Side-chain swaps in an antibody Fv modelled against an RlpA family protein

One tyrosine stands out at this site: it sits on a strand of the target, and all three heavy-chain CDRs of the starting antibody reached it. The target is a septal ring lytic transglycosylase of the RlpA family from Nitrobacteraceae, possibly just one domain of it.

Target sequence: MRLITSRICSWVFGGLLLSALSPHAFAGDVASYYGSESGTHTANGERFDPLGRTCAHRTYPFGTLLRVTYRGRTAVCRVNDRGPSHRLQPPRTLDVSLGIARSLDLVAAGVGPVTIEVVP

Starting Fv: VH: QVQLQQSGPGLVKPSQTLSLTCGISGDSVTSSRSRWNWLRQSPSRGLEWLGRTYYFIIWYNDYAVSMKSRITINPDTSRNQFSLQLNSVTPEDTAVYYCARRYRSPGHGYYFFFDVWGRGTLVTVSS VL: QSVLTQPPSASGTPGQRVTISCSGSSSTTFVLLYNWYQQVPGKPPKLLIYYNNNRSSGVSDRFSGSKSGTSASLAISGLQSEDEADYYCEAWDFSTNSIVFGGGTKLTVL

Every structure and binding outcome here was computed, and nothing was measured. A script chose the swaps, and each variant was compared with the best design so far, the baseline. Antibody residues and swaps carry HC or LC (heavy or light chain), while unprefixed residues are the target's. Numbering runs sequentially along each chain.

1. The first variant combined LC F94Y and LC S95G in CDR-L3. LC Phe94 lay against Tyr70, Ala109, Val111, Gly112 and Pro113, and both old residues hydrogen-bonded to Arg71 through their backbones. The predicted verdict on binding: much worsened. The model could not place the antibody reliably, leaving no contacts to read. Glycine may have loosened the loop, but its effect could not be separated from that of the added hydroxyl.

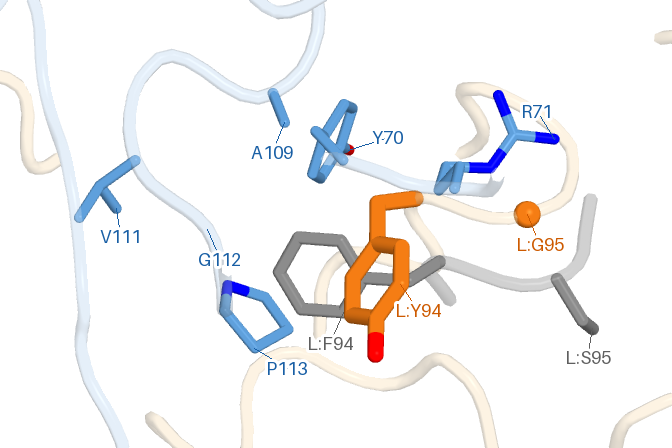
LC F94Y and LC S95G overlaid on the baseline pose near Tyr70, Arg71 and Pro113, with old side chains gray, new ones orange and target residues blue. Each close-up shows one of several predicted models, with close polar atoms joined by dashes; only those that persist from model to model count as bonds in the text.

2. Next came HC Y110V in CDR-H3 and LC Y51R in CDR-L2. HC Tyr110 rested on Tyr33 and Tyr34 and hydrogen-bonded to Glu37, while LC Tyr51 leaned on Gln89. As a result of the pair, predicted affinity was neither gained nor lost, and the baseline stayed. The valine settled against Ser32 and Gly110, and the arginine only grazed Gln89. HC Tyr111 also lost Pro90, and LC Phe94 lost Ala109. Apparently neither replaced tyrosine was indispensable.

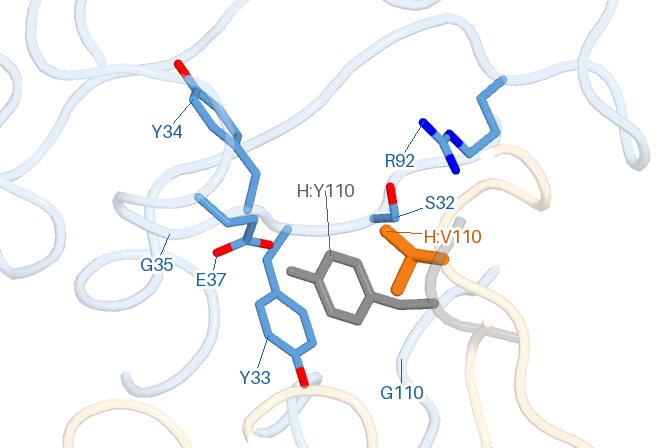
HC Y110V with Ser32, Tyr33, Tyr34, Glu37 and Gly110.

3. HC F56Y was paired with LC W92D. HC Phe56, in CDR-H2, touched Tyr33, Gly35, Glu37 and Leu98, and LC Trp92, in CDR-L3, covered Ala108 and Ala109. Here the swaps lowered predicted binding sharply, and no dependable pose emerged. Trading a large ring for a carboxylate beside alanine methyl groups was a plausible cause, since burying a charge is costly, but the HC swap may have contributed.

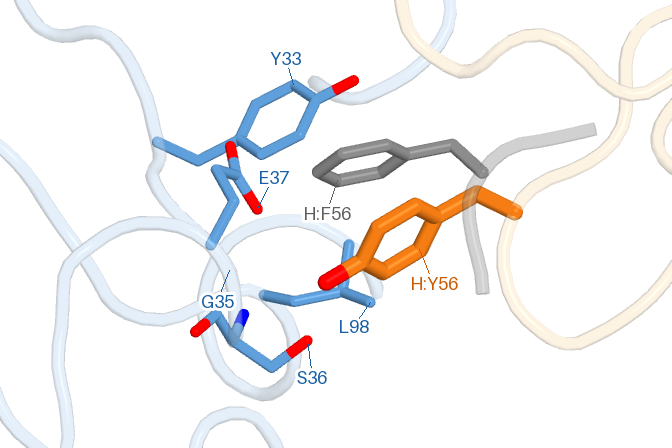
HC F56Y overlaid on the baseline pose beside Tyr33, Glu37 and Leu98.

4. This variant carried HC H108Y and LC N97R. HC His108, in CDR-H3, brushed Gln89 and Pro90, and LC Asn97, in CDR-L3, sat against Arg71. Against the baseline, its predicted binding was judged far worse. The docking was too uncertain to show why. Both replacements were bulkier, and either might have disturbed its loop.

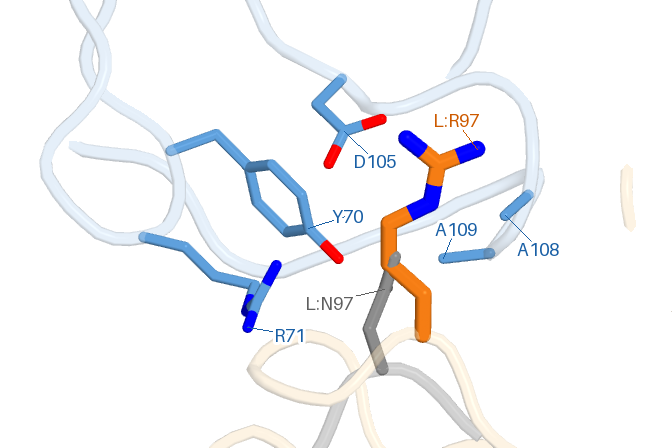
LC N97R overlaid on the baseline pose near Arg71 and Asp105.

5. LC W92L and LC F94W changed the CDR-L3 rings that covered Ala108 and Ala109 and the surface from Tyr70 to Pro113, respectively. The computed verdict: binding greatly worsened, with no trustworthy placement. One side chain shrank as the other grew, which suggested that this patch needed a particular shape as well as hydrophobicity.

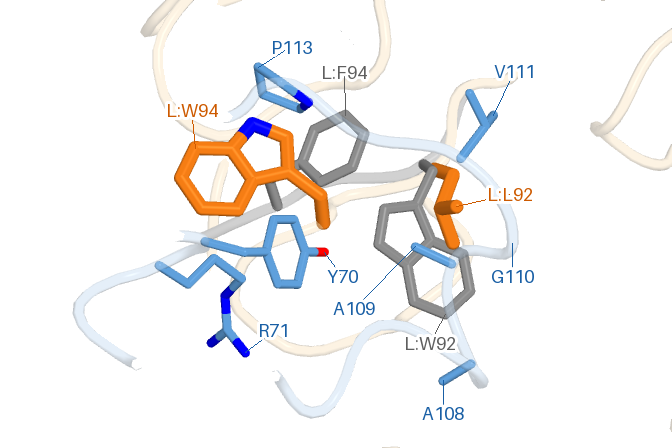
LC W92L and LC F94W overlaid on the baseline pose with Tyr70, Ala108, Ala109 and Pro113.

6. LC F30V and LC F94L replaced phenylalanines that both touched Pro113, the former reaching it from CDR-L1. With these swaps, a great deal of predicted affinity was lost, and the model found no convincing complex. Aromatic faces stack well on proline, so smaller aliphatic side chains may have left Pro113 poorly covered.

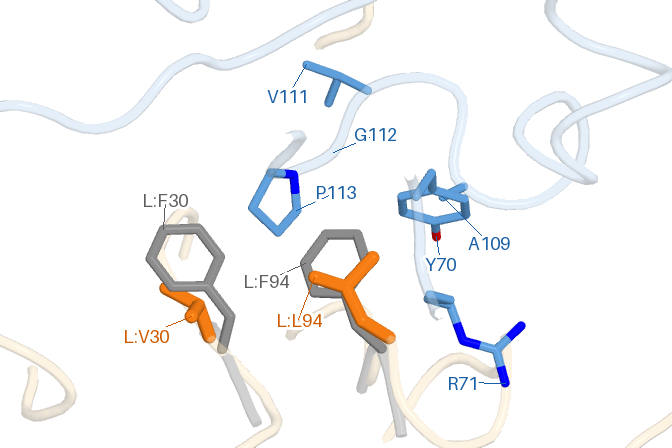
LC F30V and LC F94L overlaid on the baseline pose around Tyr70, Val111 and Pro113.

7. HC I57L came with LC F94Q. HC Ile57, in CDR-H2, contacted Leu98, and LC Phe94 still lay between Tyr70 and Pro113. Here the pair cut expected binding severely, and the pose was unresolved. I would suspect the glutamine, a flexible polar side chain replacing a ring on a largely nonpolar surface, though it was not tested alone.

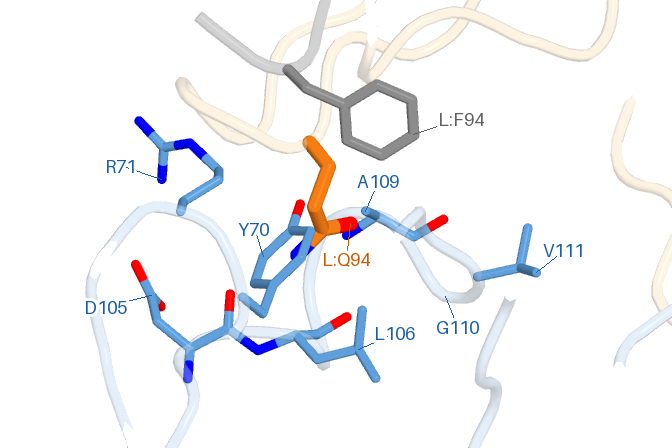
LC F94Q overlaid on the baseline pose near Tyr70, Arg71, Ala109 and Val111.

8. HC Y111D was combined with LC N97R. HC Tyr111, in CDR-H3, lay on Pro90 and Val111, and LC Asn97 adjoined Arg71. This variant's predicted binding was judged worse than the baseline's. No reliable geometry came out. Aspartate seemed a poor partner for proline and valine, but the arginine's share was unknown.

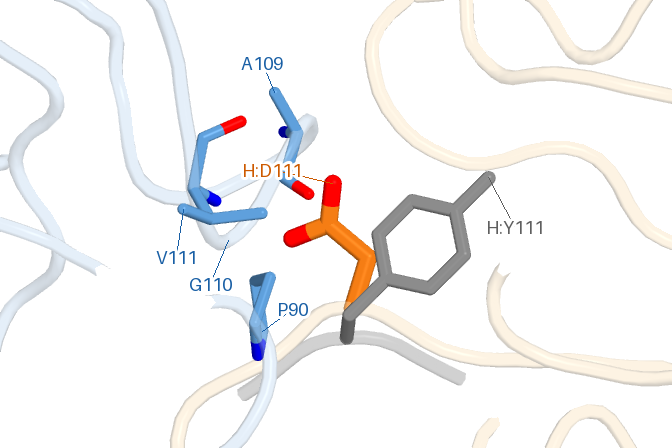
HC Y111D overlaid on the baseline pose beside Pro90 and Val111.

9. HC P106I and HC Y110F both fell in CDR-H3. HC Pro106 had no consistent target contact, while HC Tyr110 met Tyr33, Tyr34 and Glu37. The predicted verdict: binding improved, making this the new baseline. The isoleucine just reached Leu88. The phenylalanine, lacking the hydroxyl that had bonded to Glu37, moved against Ser32, Pro90, Arg92, Gly110 and Val111. The ring may have fitted better there, or removing the proline may have let the loop relax.

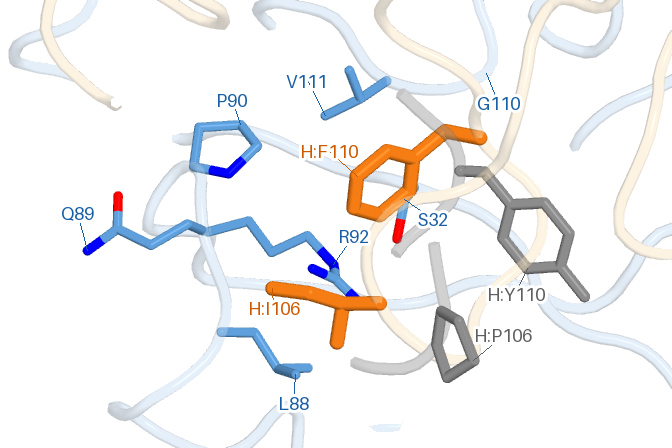
HC P106I and HC Y110F with Ser32, Leu88, Pro90, Arg92 and Val111.

10. HC I57L returned alongside HC F110G. HC Ile57 now touched Pro50 and Leu98, and HC Phe110 occupied the spot just described. As a result of these swaps, modelled affinity was essentially unchanged, so neither was kept. The leucine met Leu51 and Leu98, while the glycine only skimmed Ser32, Ala109, Gly110 and Val111. HC Tyr111 gained contact with Val111, and LC Asn54 hydrogen-bonded to Gln89, perhaps offsetting the missing ring. The tolerance for leucine here also pointed toward the glutamine in variant 7.

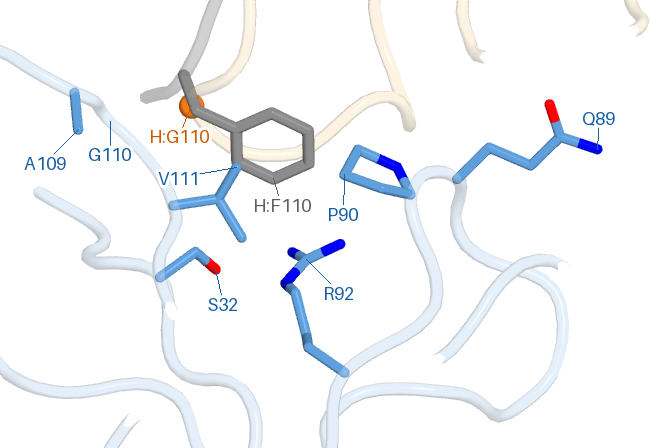
HC F110G with Ser32, Ala109, Gly110 and Val111.

11. HC I58R was tried with LC F94Y. HC Ile58, in CDR-H2, lightly touched Arg102, and LC Phe94 held its usual patch and its backbone bond to Arg71. Here the swaps lowered predicted binding steeply. The new arginine sat close to Arg102, the pose shifted, and LC Asn97 lost Arg71. The tyrosine kept most of the old contacts and hydrogen-bonded to the Val111 backbone, so repulsion between the positive charges looked the likelier cause.

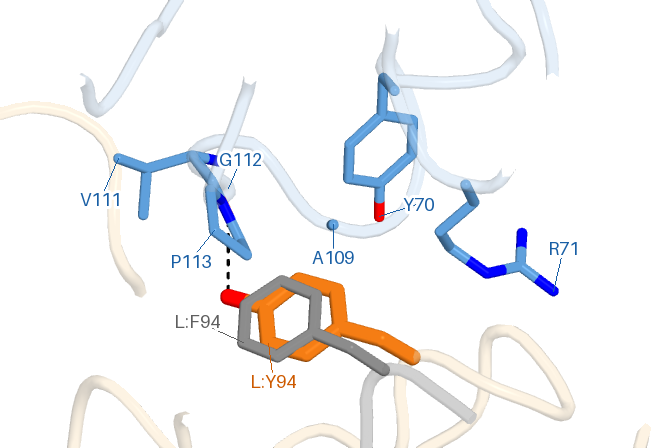
LC F94Y with Tyr70, Arg71, Val111 and Pro113.

12. The next pair was HC F56L and HC G107R. HC Phe56 spanned Tyr33, Tyr34, Gly35, Glu37 and Leu98, whereas HC Gly107, in CDR-H3, had no lasting contact. Set against the baseline, predicted binding was judged better, and both swaps were carried forward. The leucine kept only Tyr33 and Leu98, and the arginine found no steady partner. The contacts did not explain the gain.

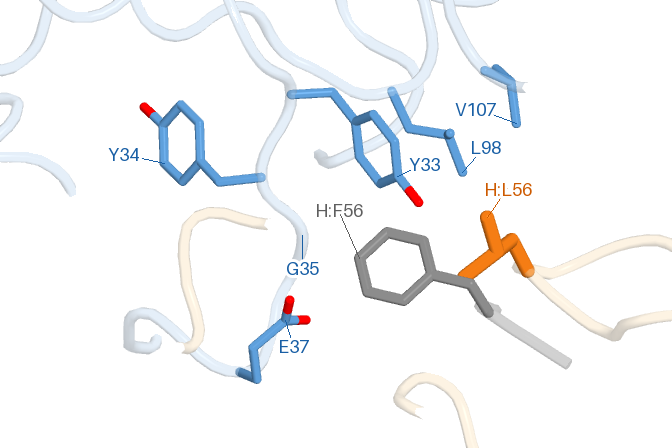
HC F56L with Tyr33, Tyr34, Glu37 and Leu98.

13. HC Y54H accompanied LC F94W. HC Tyr54, in CDR-H2, rested on Val107, and LC Phe94 on Tyr70, Ala109, Gly112 and Pro113. The computed verdict: binding worsened. The tryptophan reproduced the phenylalanine's contacts, including the backbone bond to Arg71, while the histidine hardly reached Val107. Poorer cover of that valine could account for the loss, though strain from the larger indole remained possible.

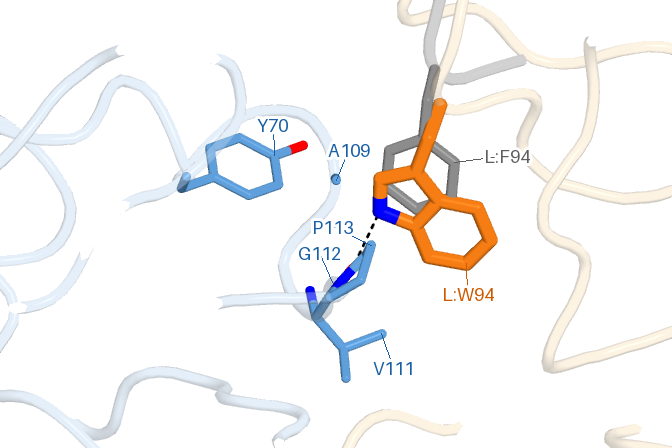
LC F94W with Tyr70, Ala109, Gly112 and Pro113.

14. HC I106R was combined with LC N97R. HC Ile106 by now had no stable contact, and LC Asn97 only grazed Tyr70, Arg71, Asp105 and Ala108. With this pair, predicted affinity was gained, and the baseline moved on. HC Arg106 lay against Ser38 and hydrogen-bonded to it, and LC Arg97 formed a salt bridge with Asp105. HC Arg104 also bonded to the Tyr33 backbone, and LC Phe94 picked up packing against Arg71. Both long side chains probably helped by reaching unused polar partners. LC N97R had also appeared in variants 4 and 8, so those losses may have reflected the accompanying swaps or the earlier background.

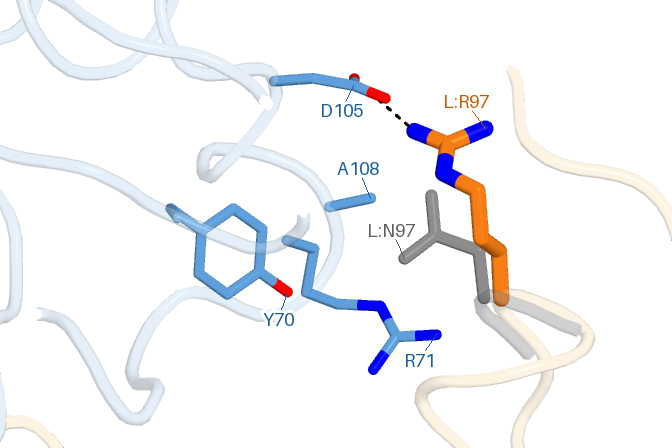
LC N97R with Tyr70, Arg71, Asp105 and Ala108.

15. LC F30Y and LC F94Y each added a hydroxyl to a ring. LC Phe30 touched Arg71 and Pro113, and LC Phe94 touched Tyr70, Arg71, Ala109, Gly112 and Pro113. Here the swaps raised predicted binding, and both were kept. LC Tyr30 retained only Pro113. LC Tyr94 held the whole patch and added Val111, hydrogen-bonding to its backbone, while LC Tyr51 gained a bond to the Pro90 backbone. Tyrosine plausibly preserved the flat fit while satisfying an exposed backbone group. That Val111 bond had not rescued variant 11, however, and variant 1 also carried this tyrosine, so any benefit depended on context.

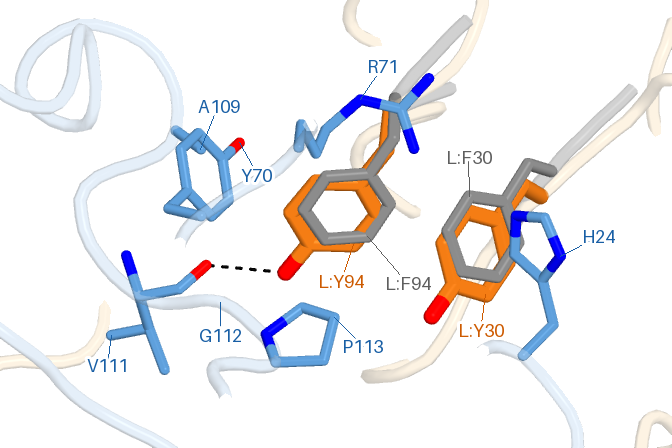
LC F30Y and LC F94Y with Tyr70, Arg71, Val111 and Pro113.

Variant 15 was the best design overall, with a confidently modelled interface and far better predicted binding than the start. It carried HC F56L, P106R, G107R and Y110F, plus LC F30Y, F94Y and N97R.

Final Fv: VH: QVQLQQSGPGLVKPSQTLSLTCGISGDSVTSSRSRWNWLRQSPSRGLEWLGRTYYLIIWYNDYAVSMKSRITINPDTSRNQFSLQLNSVTPEDTAVYYCARRYRSRRHGFYFFFDVWGRGTLVTVSS VL: QSVLTQPPSASGTPGQRVTISCSGSSSTTYVLLYNWYQQVPGKPPKLLIYYNNNRSSGVSDRFSGSKSGTSASLAISGLQSEDEADYYCEAWDYSTRSIVFGGGTKLTVL

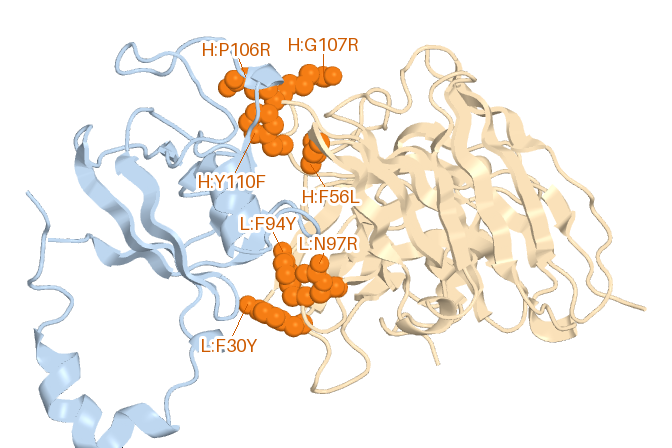
The final complex, with the target pale blue, the antibody pale orange and side chains that differ from the start as orange spheres.

For this target, the predictions favored an aromatic cover from Tyr70 to Pro113: tyrosine or phenylalanine at LC 94 and LC 30, with LC Trp92 over Ala108 and Ala109. HC Tyr111 on Val111 and nonpolar side chains at HC 56 and HC 57 against Leu98 supplied further packing. HC 110 was forgiving, with even glycine tolerated.

The favored polar contacts came largely from arginines: LC Arg97 to Asp105, HC Arg106 to Ser38, and HC Arg104 to Glu37 and the Tyr33 backbone. HC Arg35 bonded to Tyr33 and, with HC Arg52, to the Ala108 backbone in both the starting and final models, though neither was varied.

The predictions disfavored positive charge at HC 58 beside Arg102, aspartate in place of the rings at LC 92 or HC 111, and leucine, glutamine or tryptophan at LC 94. Variants with glycine at LC 95, tyrosine at HC 108 or histidine at HC 54 also fared poorly. Because every swap came in a pair, these preferences remain inferences.